Mutating a minibinder against a MarR family repressor

The target is the MarR family 2-MHQ and catechol resistance regulon transcriptional repressor from Microbacteriaceae.

Target sequence: MLRFIHAVAQEGAAELREFGLTPAQYQLLVQVGRRPGVAQWQLVEAFGVTKGNVSQLVKRLEQAGLVERARVKASDELSLTDSGRALLERVMPAHDEFMDRQFAALDRGELDTLMRLIMRLARP

Starting binder sequence: SRERREAVEADVGTVFFPLAWVWEKQKMRRRIAKERGIPPESEEKIKLTLEERLEIFGKAQKLEAILLRLYRRLQ

Backbone model:
């Protein structure tokens, strides 16, 4: 089990590195894509417990031309540039294939049954 | 120990997100197939837009959080 979890994490990070991204950068880029105009403080709130310096990550993505910033009232609002969108259009399908491979031993019915049972246990 | 428990939970999270992703993607494709009259055997061939992938990502994050809370409750 531990070797599987470690291999999944390492293989996923290695794939993202081929696109010039760390896992944290990828996650932030996706969050900006999901929420055009998201305020930077909203991203800090989302990452504050488990992630590094969101401000530094935003600056790196901005310097790479993937994210753009606009000042709206007292806060910076973020959105993807055309280059940021184009990068996500390449990386998300590749990462999707990686995730599919991790569960290739389960067919759709088996996955469906597994998740249905888990969600029944998760009910309040 | 608390540090050991937290390390195990972080490791489990690296598997929960891909699991959540594949499940939410399957649900998204099932919904699209139903809307377009595409037969079930062709669901896996449905091409997803960037916007649909972004939506799946958000849903997968929420499901990952549910899986982590369940894992903690069962400890």
């Amino acid at each position: 089990m531990l070797r599987f979890i470690h291999a999944v994490a390492q293989e996923g990070a290695a794939e993202l590195r081929e696109f010039g991204l760390t896992p944290a950068q990828y996650q932030l880029l996706v969050q900006v894509g999901r929420r055009p105009g998201v305020a930077q403080w909203q991203l800090v709130e989302a990452f504050g417990v488990t992630k590094g310096n969101v401000s530094q990550l935003v600056k790196r993505l901005e310097q790479a031309g993937l994210v753009e910033r606009a000042r709206v009232k007292a806060s910076d609002e973020l959105s993807l540039t055309d280059s940021g969108r184009a990068l996500l259009e390449r990386v998300m399908p590749a990462h999707d294939e990686f995730m599919d491979r991790q569960f290739a031993a389960l067919d759709r019915g088996e996955l469906d049954t597994l998740m249905r049972l888990i969600m029944r246990l998760a009910r309040p | 120990s608390r540090e050991r428990r937290e390390a195990v939970e972080a490791d489990v999270g690296t598997v929960f997100f891909p699991l959540a992703w594949v499940w939410e993607k399957q649900k998204m494709r099932r919904r699209i197939a139903k809307e377009r009259g595409i037969p079930p055997e062709s669901e896996e061939k449905i091409k997803l837009t960037l916007e649909e992938r972004l939506e799946i990502f958000g849903k997968a994050q929420k499901l990952e959080a549910i899986l982590l809370r369940l894992y903690r409750r069962l400890q």

Every structure and binding outcome here is computed, with no experimental measurement behind it.

1. Q: The starting binder is our first baseline. Does p.Asp11Leu, in its helix 1, improve, impair or maintain binding? A: It likely maintains it, so the baseline stays. Leucine rests against target Ile5 just as aspartate does, which suggests that a more hydrophobic side chain adds little here.

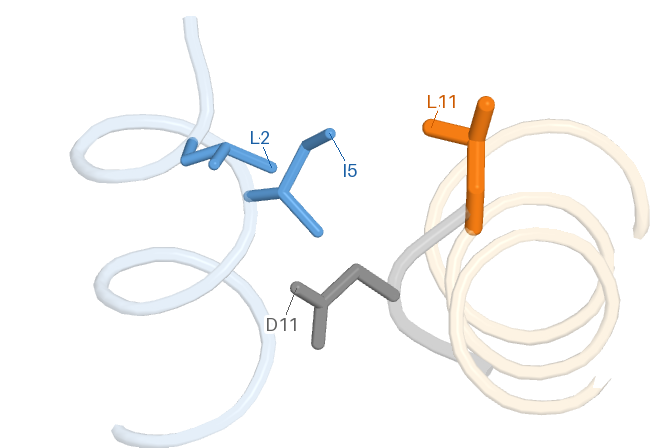
Binder mutation p.Asp11Leu with target Leu2 and Ile5, showing the old side chain in gray, the new one in orange and target residues in blue. Each close-up shows one of several predicted models, with close polar atoms joined by dashes; some don't hold up in repeat predictions, and the text doesn't count them.

2. Q: Suppose I claim that p.Glu51Met with p.Arg73Trp, both in helix 3, makes a better binder. Do you agree? A: Disagree; it is predicted to bind worse, and we keep neither. The binder loses Glu51's salt bridge to target Arg85 and Arg73's hydrogen bond to the backbone of target Leu121. Neither hydrophobic replacement finds a lasting partner, so either loss could matter.

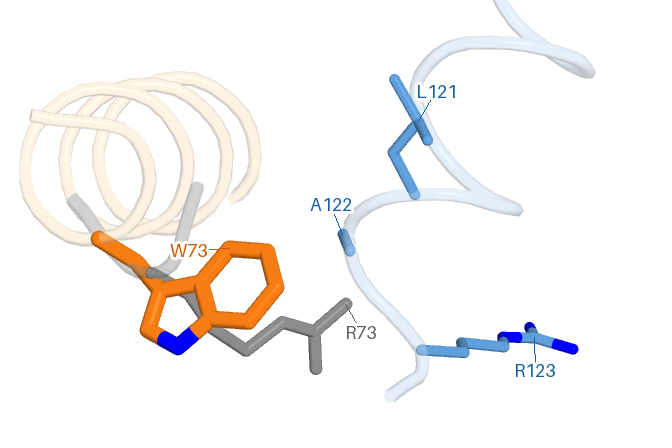
Binder mutation p.Arg73Trp with target Leu121, Ala122 and Arg123.

3. Q: Does p.Arg29Gln in helix 1, with p.Phe57Trp in helix 3, weaken binding? A: No, predicted binding strengthens, and this mutant becomes the baseline. Binder Gln29 hydrogen-bonds to target Arg108, whereas the like-charged arginine has no stable contact. The larger ring of binder Trp57 keeps target Gln27, Val30 and Arg34, trading Met92 for Tyr26 and His95. Either mutation may supply the gain.

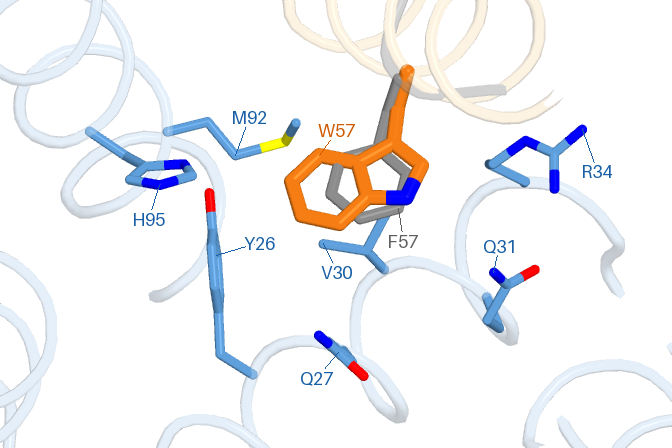
Binder mutation p.Phe57Trp with target Tyr26, Gln27, Val30, Arg34, Met92 and His95.

4. Q: After p.Val22Tyr in helix 1 and p.Gln61Thr in helix 3, how well does this binder bind? A: Probably far less well, so we drop both. Valine sits against target Met99 and Leu111; the bulkier tyrosine keeps Leu111 but exchanges Met99 for Phe103 and Arg108. The shorter threonine loses glutamine's hydrogen bonds to target Gln31 and Arg34, and binder Trp21 loses its bond to target Asp96. Crowding and lost hydrogen bonds may both contribute.

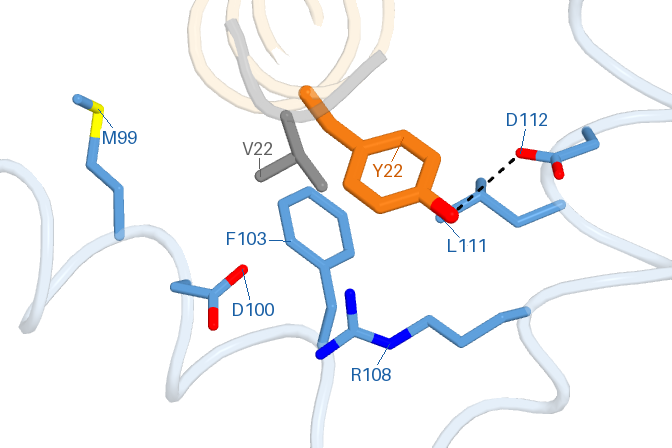
Binder mutation p.Val22Tyr with target Met99, Phe103, Arg108 and Leu111.

5. Q: Would you expect p.Gln29Phe, with p.Leu70Arg in helix 3, to improve, impair or maintain binding? A: The pair likely impairs it, and the baseline stands. Phenylalanine cannot make glutamine's hydrogen bond to target Arg108. Binder Leu70 lies against target Leu121 and Ala122, but arginine keeps only Ala122, plausibly because its charge suits this nonpolar patch poorly.

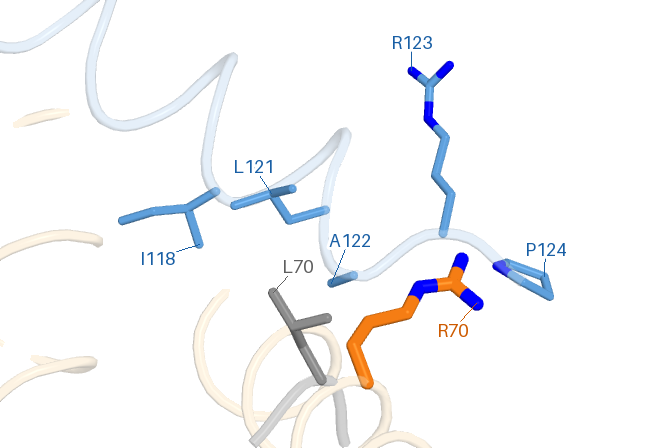
Binder mutation p.Leu70Arg with target Ile118, Leu121, Ala122 and Arg123.

6. Q: Claim: p.Leu54Trp with p.Leu67Met, both in helix 3, beats the baseline. Agree or disagree? A: Disagree; predicted binding is about equal, and neither carries forward. Tryptophan meets the same target residues as leucine: Val30, Gly33, Arg34 and Met92. Methionine keeps target Met115 and adds Ile118, but losses elsewhere, including binder Trp21's contact with target Met92, may offset that.

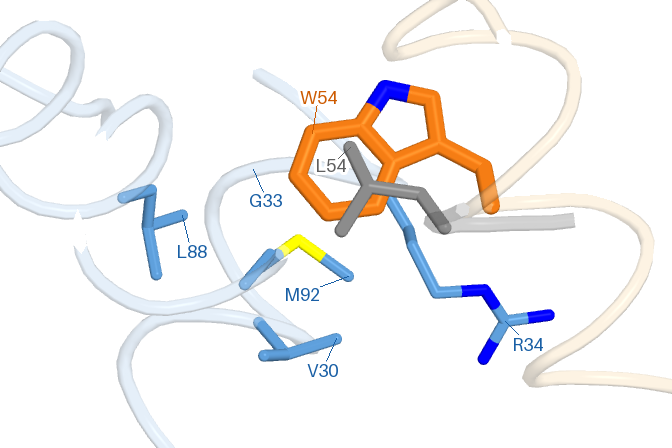
Binder mutation p.Leu54Trp with target Val30, Gly33, Arg34 and Met92.

7. Q: Do p.Arg53Pro and p.Trp57Asp, together in helix 3, weaken binding? A: Yes, severely in the prediction, and we discard them. The binder adopts a different pose. Its Arg53 salt bridge to target Asp96 disappears, with proline touching target Arg34 instead, and aspartate keeps none of tryptophan's packing. Proline may distort the helix, while a small charged group probably cannot replace a broad ring.

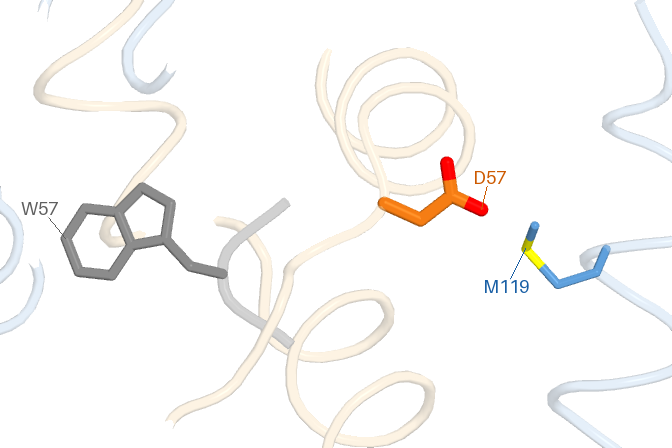
Binder mutation p.Trp57Asp with target Met119, the old binder overlaid on the new pose.

8. Q: How well does the binder bind after p.Lys25Gly, in helix 1, and p.Arg73Met? A: Probably much worse, so the baseline holds. Glycine removes lysine's salt bridges to target Asp96 and Asp100, and may loosen the helix. Methionine loses arginine's hydrogen bond to target Leu121 and contact with Ala122. Binder Lys45 takes up both aspartates, apparently without making up the difference.

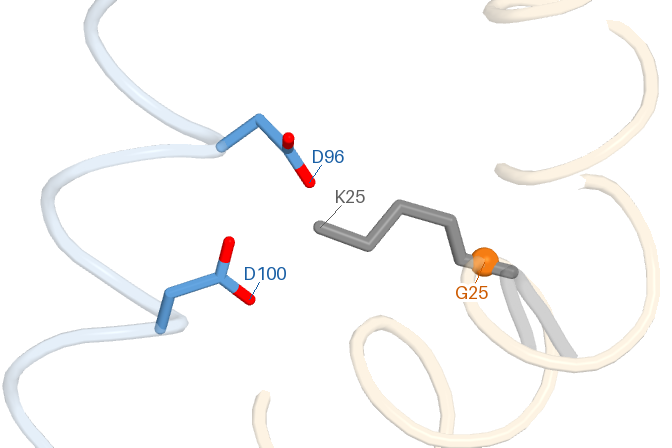
Binder mutation p.Lys25Gly with target Asp96 and Asp100.

9. Q: What is your estimate for p.Gln29Glu with p.Gln61Arg: binding improved, impaired or maintained? A: Likely impaired, and both are set aside. Despite its complementary charge, binder Glu29 loses the hydrogen bond to target Arg108. Binder Arg61 bonds to target Gln27 in place of Gln31 and Arg34, and binder Glu43 loses its salt bridge to target Arg108. The placement of polar groups may matter more here than charge alone.

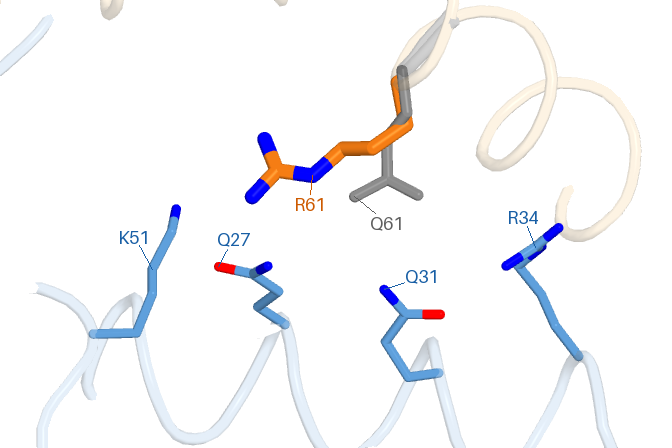
Binder mutation p.Gln61Arg with target Gln27, Gln31, Arg34 and Lys51.

10. Q: Someone claims that p.Arg53Tyr alone binds better than the baseline. Do you agree? A: Agree; it is predicted to bind better and becomes the baseline. Tyrosine keeps arginine's contacts with target Met92, Pro93 and Asp96, replacing the Asp96 salt bridge with a hydrogen bond. Its ring probably fits the nonpolar methionine and proline better while it still offers the aspartate a polar partner.

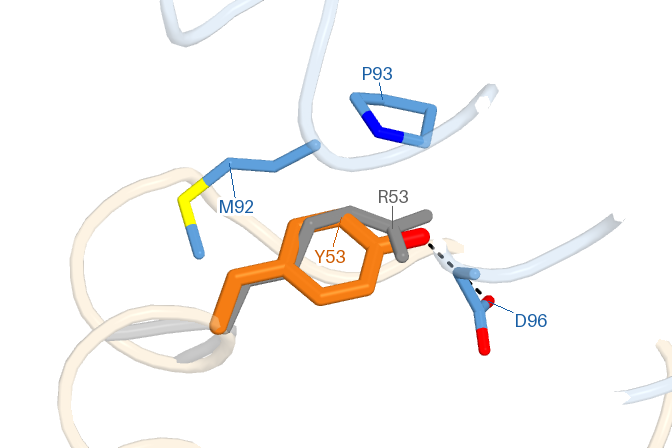
Binder mutation p.Arg53Tyr with target Met92, Pro93 and Asp96.

11. Q: Does p.Glu3Arg with p.Asp11Glu, both in helix 1, weaken binding? A: No, modelled binding looks unaffected, and the baseline is unchanged. Binder position 3 makes no lasting target contact with either charge. At binder position 11, the longer glutamate exchanges packing against target Ile5 for a hydrogen bond to His6.

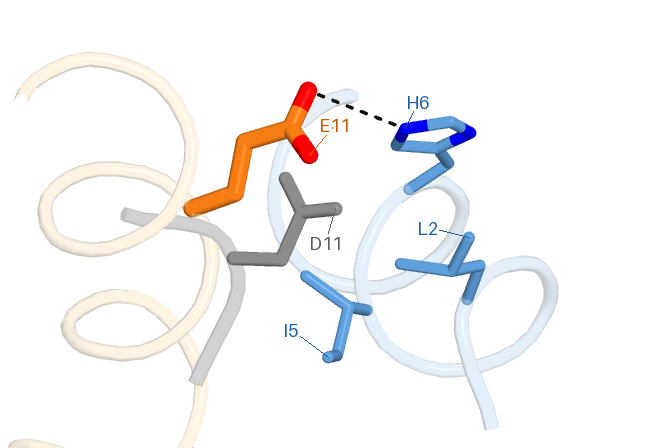
Binder mutation p.Asp11Glu with target Leu2, Ile5 and His6.

12. Q: After p.Asp11Glu by itself, how well does the binder bind? A: Probably about as well as before, so aspartate stays. The same exchange of target Ile5 for His6 appears. It seems an even trade, which also suggests that the previous mutant's charge reversal has little effect.

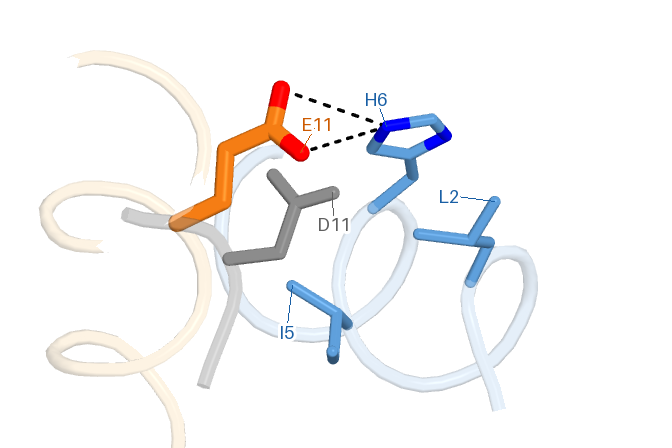
Target Leu2, Ile5 and His6 beside binder mutation p.Asp11Glu.

13. Q: Does p.Pro18Ala in helix 1, with p.Glu44Asp in helix 2, improve, impair or maintain binding? A: It likely improves it, and both join the baseline. The direct contacts do not explain why: binder position 18 still meets target Met99 and Phe103, and binder position 44 still meets target Arg108. Alanine may allow a more regular helix, consistent with binder Val12 and Val15 now reaching target Ile5 and Val8, respectively. Neither mutation is tested alone, however.

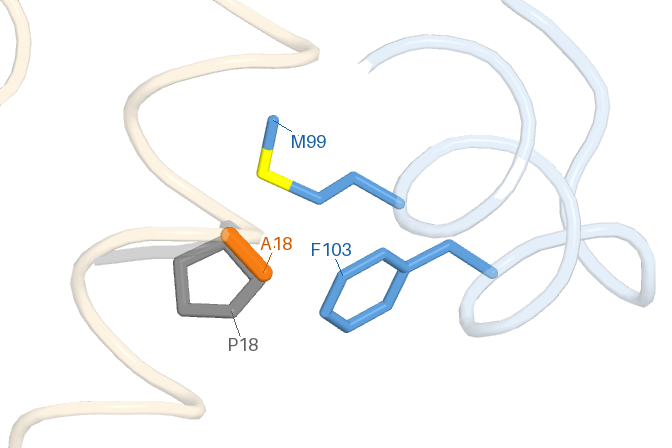
Binder mutation p.Pro18Ala with target Met99 and Phe103.

14. Q: Claim: p.Val15Tyr, in helix 1, outdoes the baseline. Agree or disagree? A: Disagree; computed binding is about equal, so valine stays. Tyrosine keeps target Ile5 and Val8 and adds Phe4 and Phe103. Meanwhile binder Val12 and Leu19 lose target Ile5 and Leu111, respectively, so the ring may gain contacts at its neighbors' expense.

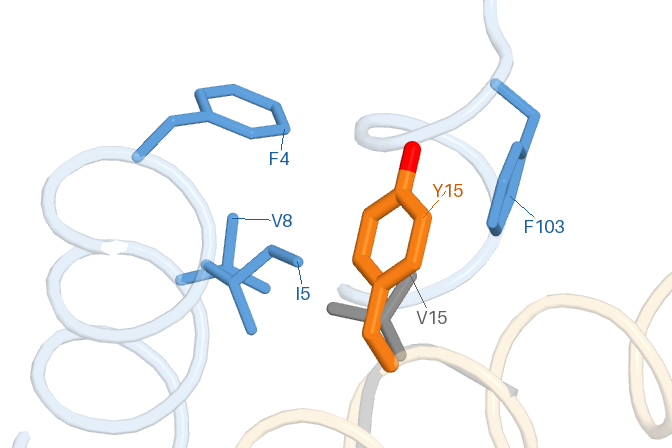
Binder mutation p.Val15Tyr with target Phe4, Ile5, Val8 and Phe103.

15. Q: Do p.Val12Phe and p.Gln26Trp, together in helix 1, weaken binding? A: No, predicted binding is much the same, and we keep the baseline. Phenylalanine retains target Ile5 and adds Leu2. Tryptophan stays against target Arg108 and adds Asp112, but the backbone hydrogen bond with Arg108 is lost. The added bulk seems to bring no net benefit.

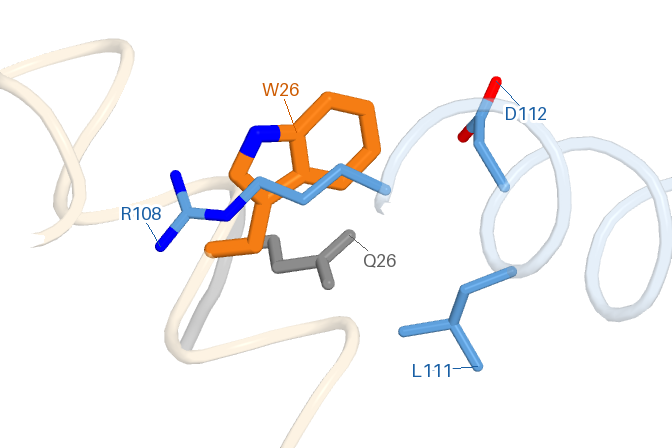
Binder mutation p.Gln26Trp with target Arg108, Leu111 and Asp112.

16. Q: After p.Val12Glu and p.Val15Glu, how well does this binder bind? A: Probably less well, and neither is kept. Binder Glu12 loses valine's contact with target Ile5, while binder Glu15 only grazes target Ile5, Val8 and Phe103. Carboxylates are costly to remove from water, which may explain why this hydrophobic surface tolerates aromatic rings better than the two acids.

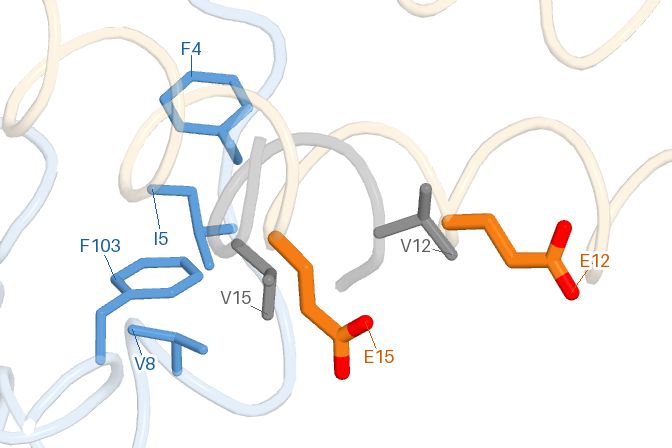
Binder mutations p.Val15Glu and p.Val12Glu with target Phe4, Ile5, Val8 and Phe103.

The best design overall is mutant 13, carrying p.Pro18Ala, p.Arg29Gln, p.Glu44Asp, p.Arg53Tyr and p.Phe57Trp. It is predicted to bind far better than the start, with a confidently modelled interface.

Final binder sequence: SRERREAVEADVGTVFFALAWVWEKQKMQRRIAKERGIPPESEDKIKLTLEEYLEIWGKAQKLEAILLRLYRRLQ

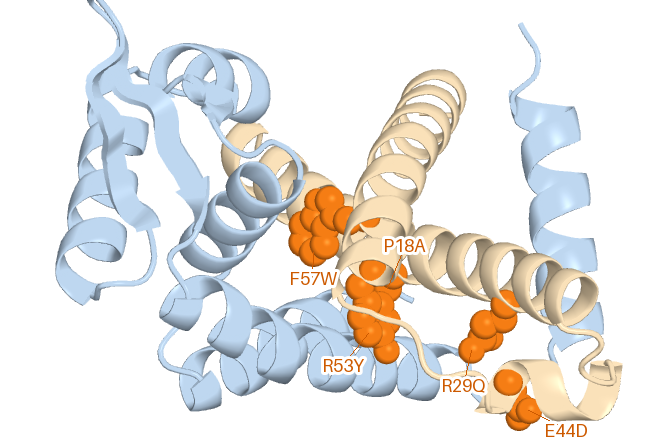
The whole final complex, with the target pale blue, the binder pale orange and side chains that differ from the start as orange spheres.

What does this target want from a binder? Along binder helix 1, the predictions favor nonpolar side chains at 12 and 15 against target Ile5 and Val8, and compact Ala18 and Val22 against the target's Met99, Phe103 and Leu111 patch. They also favor keeping polar partners: binder Trp21 and Lys25 for target Asp96, that lysine also for Asp100, and binder Gln29 for target Arg108.

Along binder helix 3, they favor Tyr53 over target Met92, Pro93 and Asp96, the only gain traced to a single mutation. Paired mutations give less certain support to binder Trp57 against target Tyr26, Gln27, Val30 and Arg34, and to retaining the binder's nonpolar Leu70 and polar Glu51, Gln61 and Arg73.

The predictions disfavor mutants that put charges on hydrophobic patches, remove several polar links, or introduce proline or glycine into the contacting helices. Larger rings at binder positions 12, 15, 26 and 54 are tolerated in the mutants tried, but bring no predicted gain.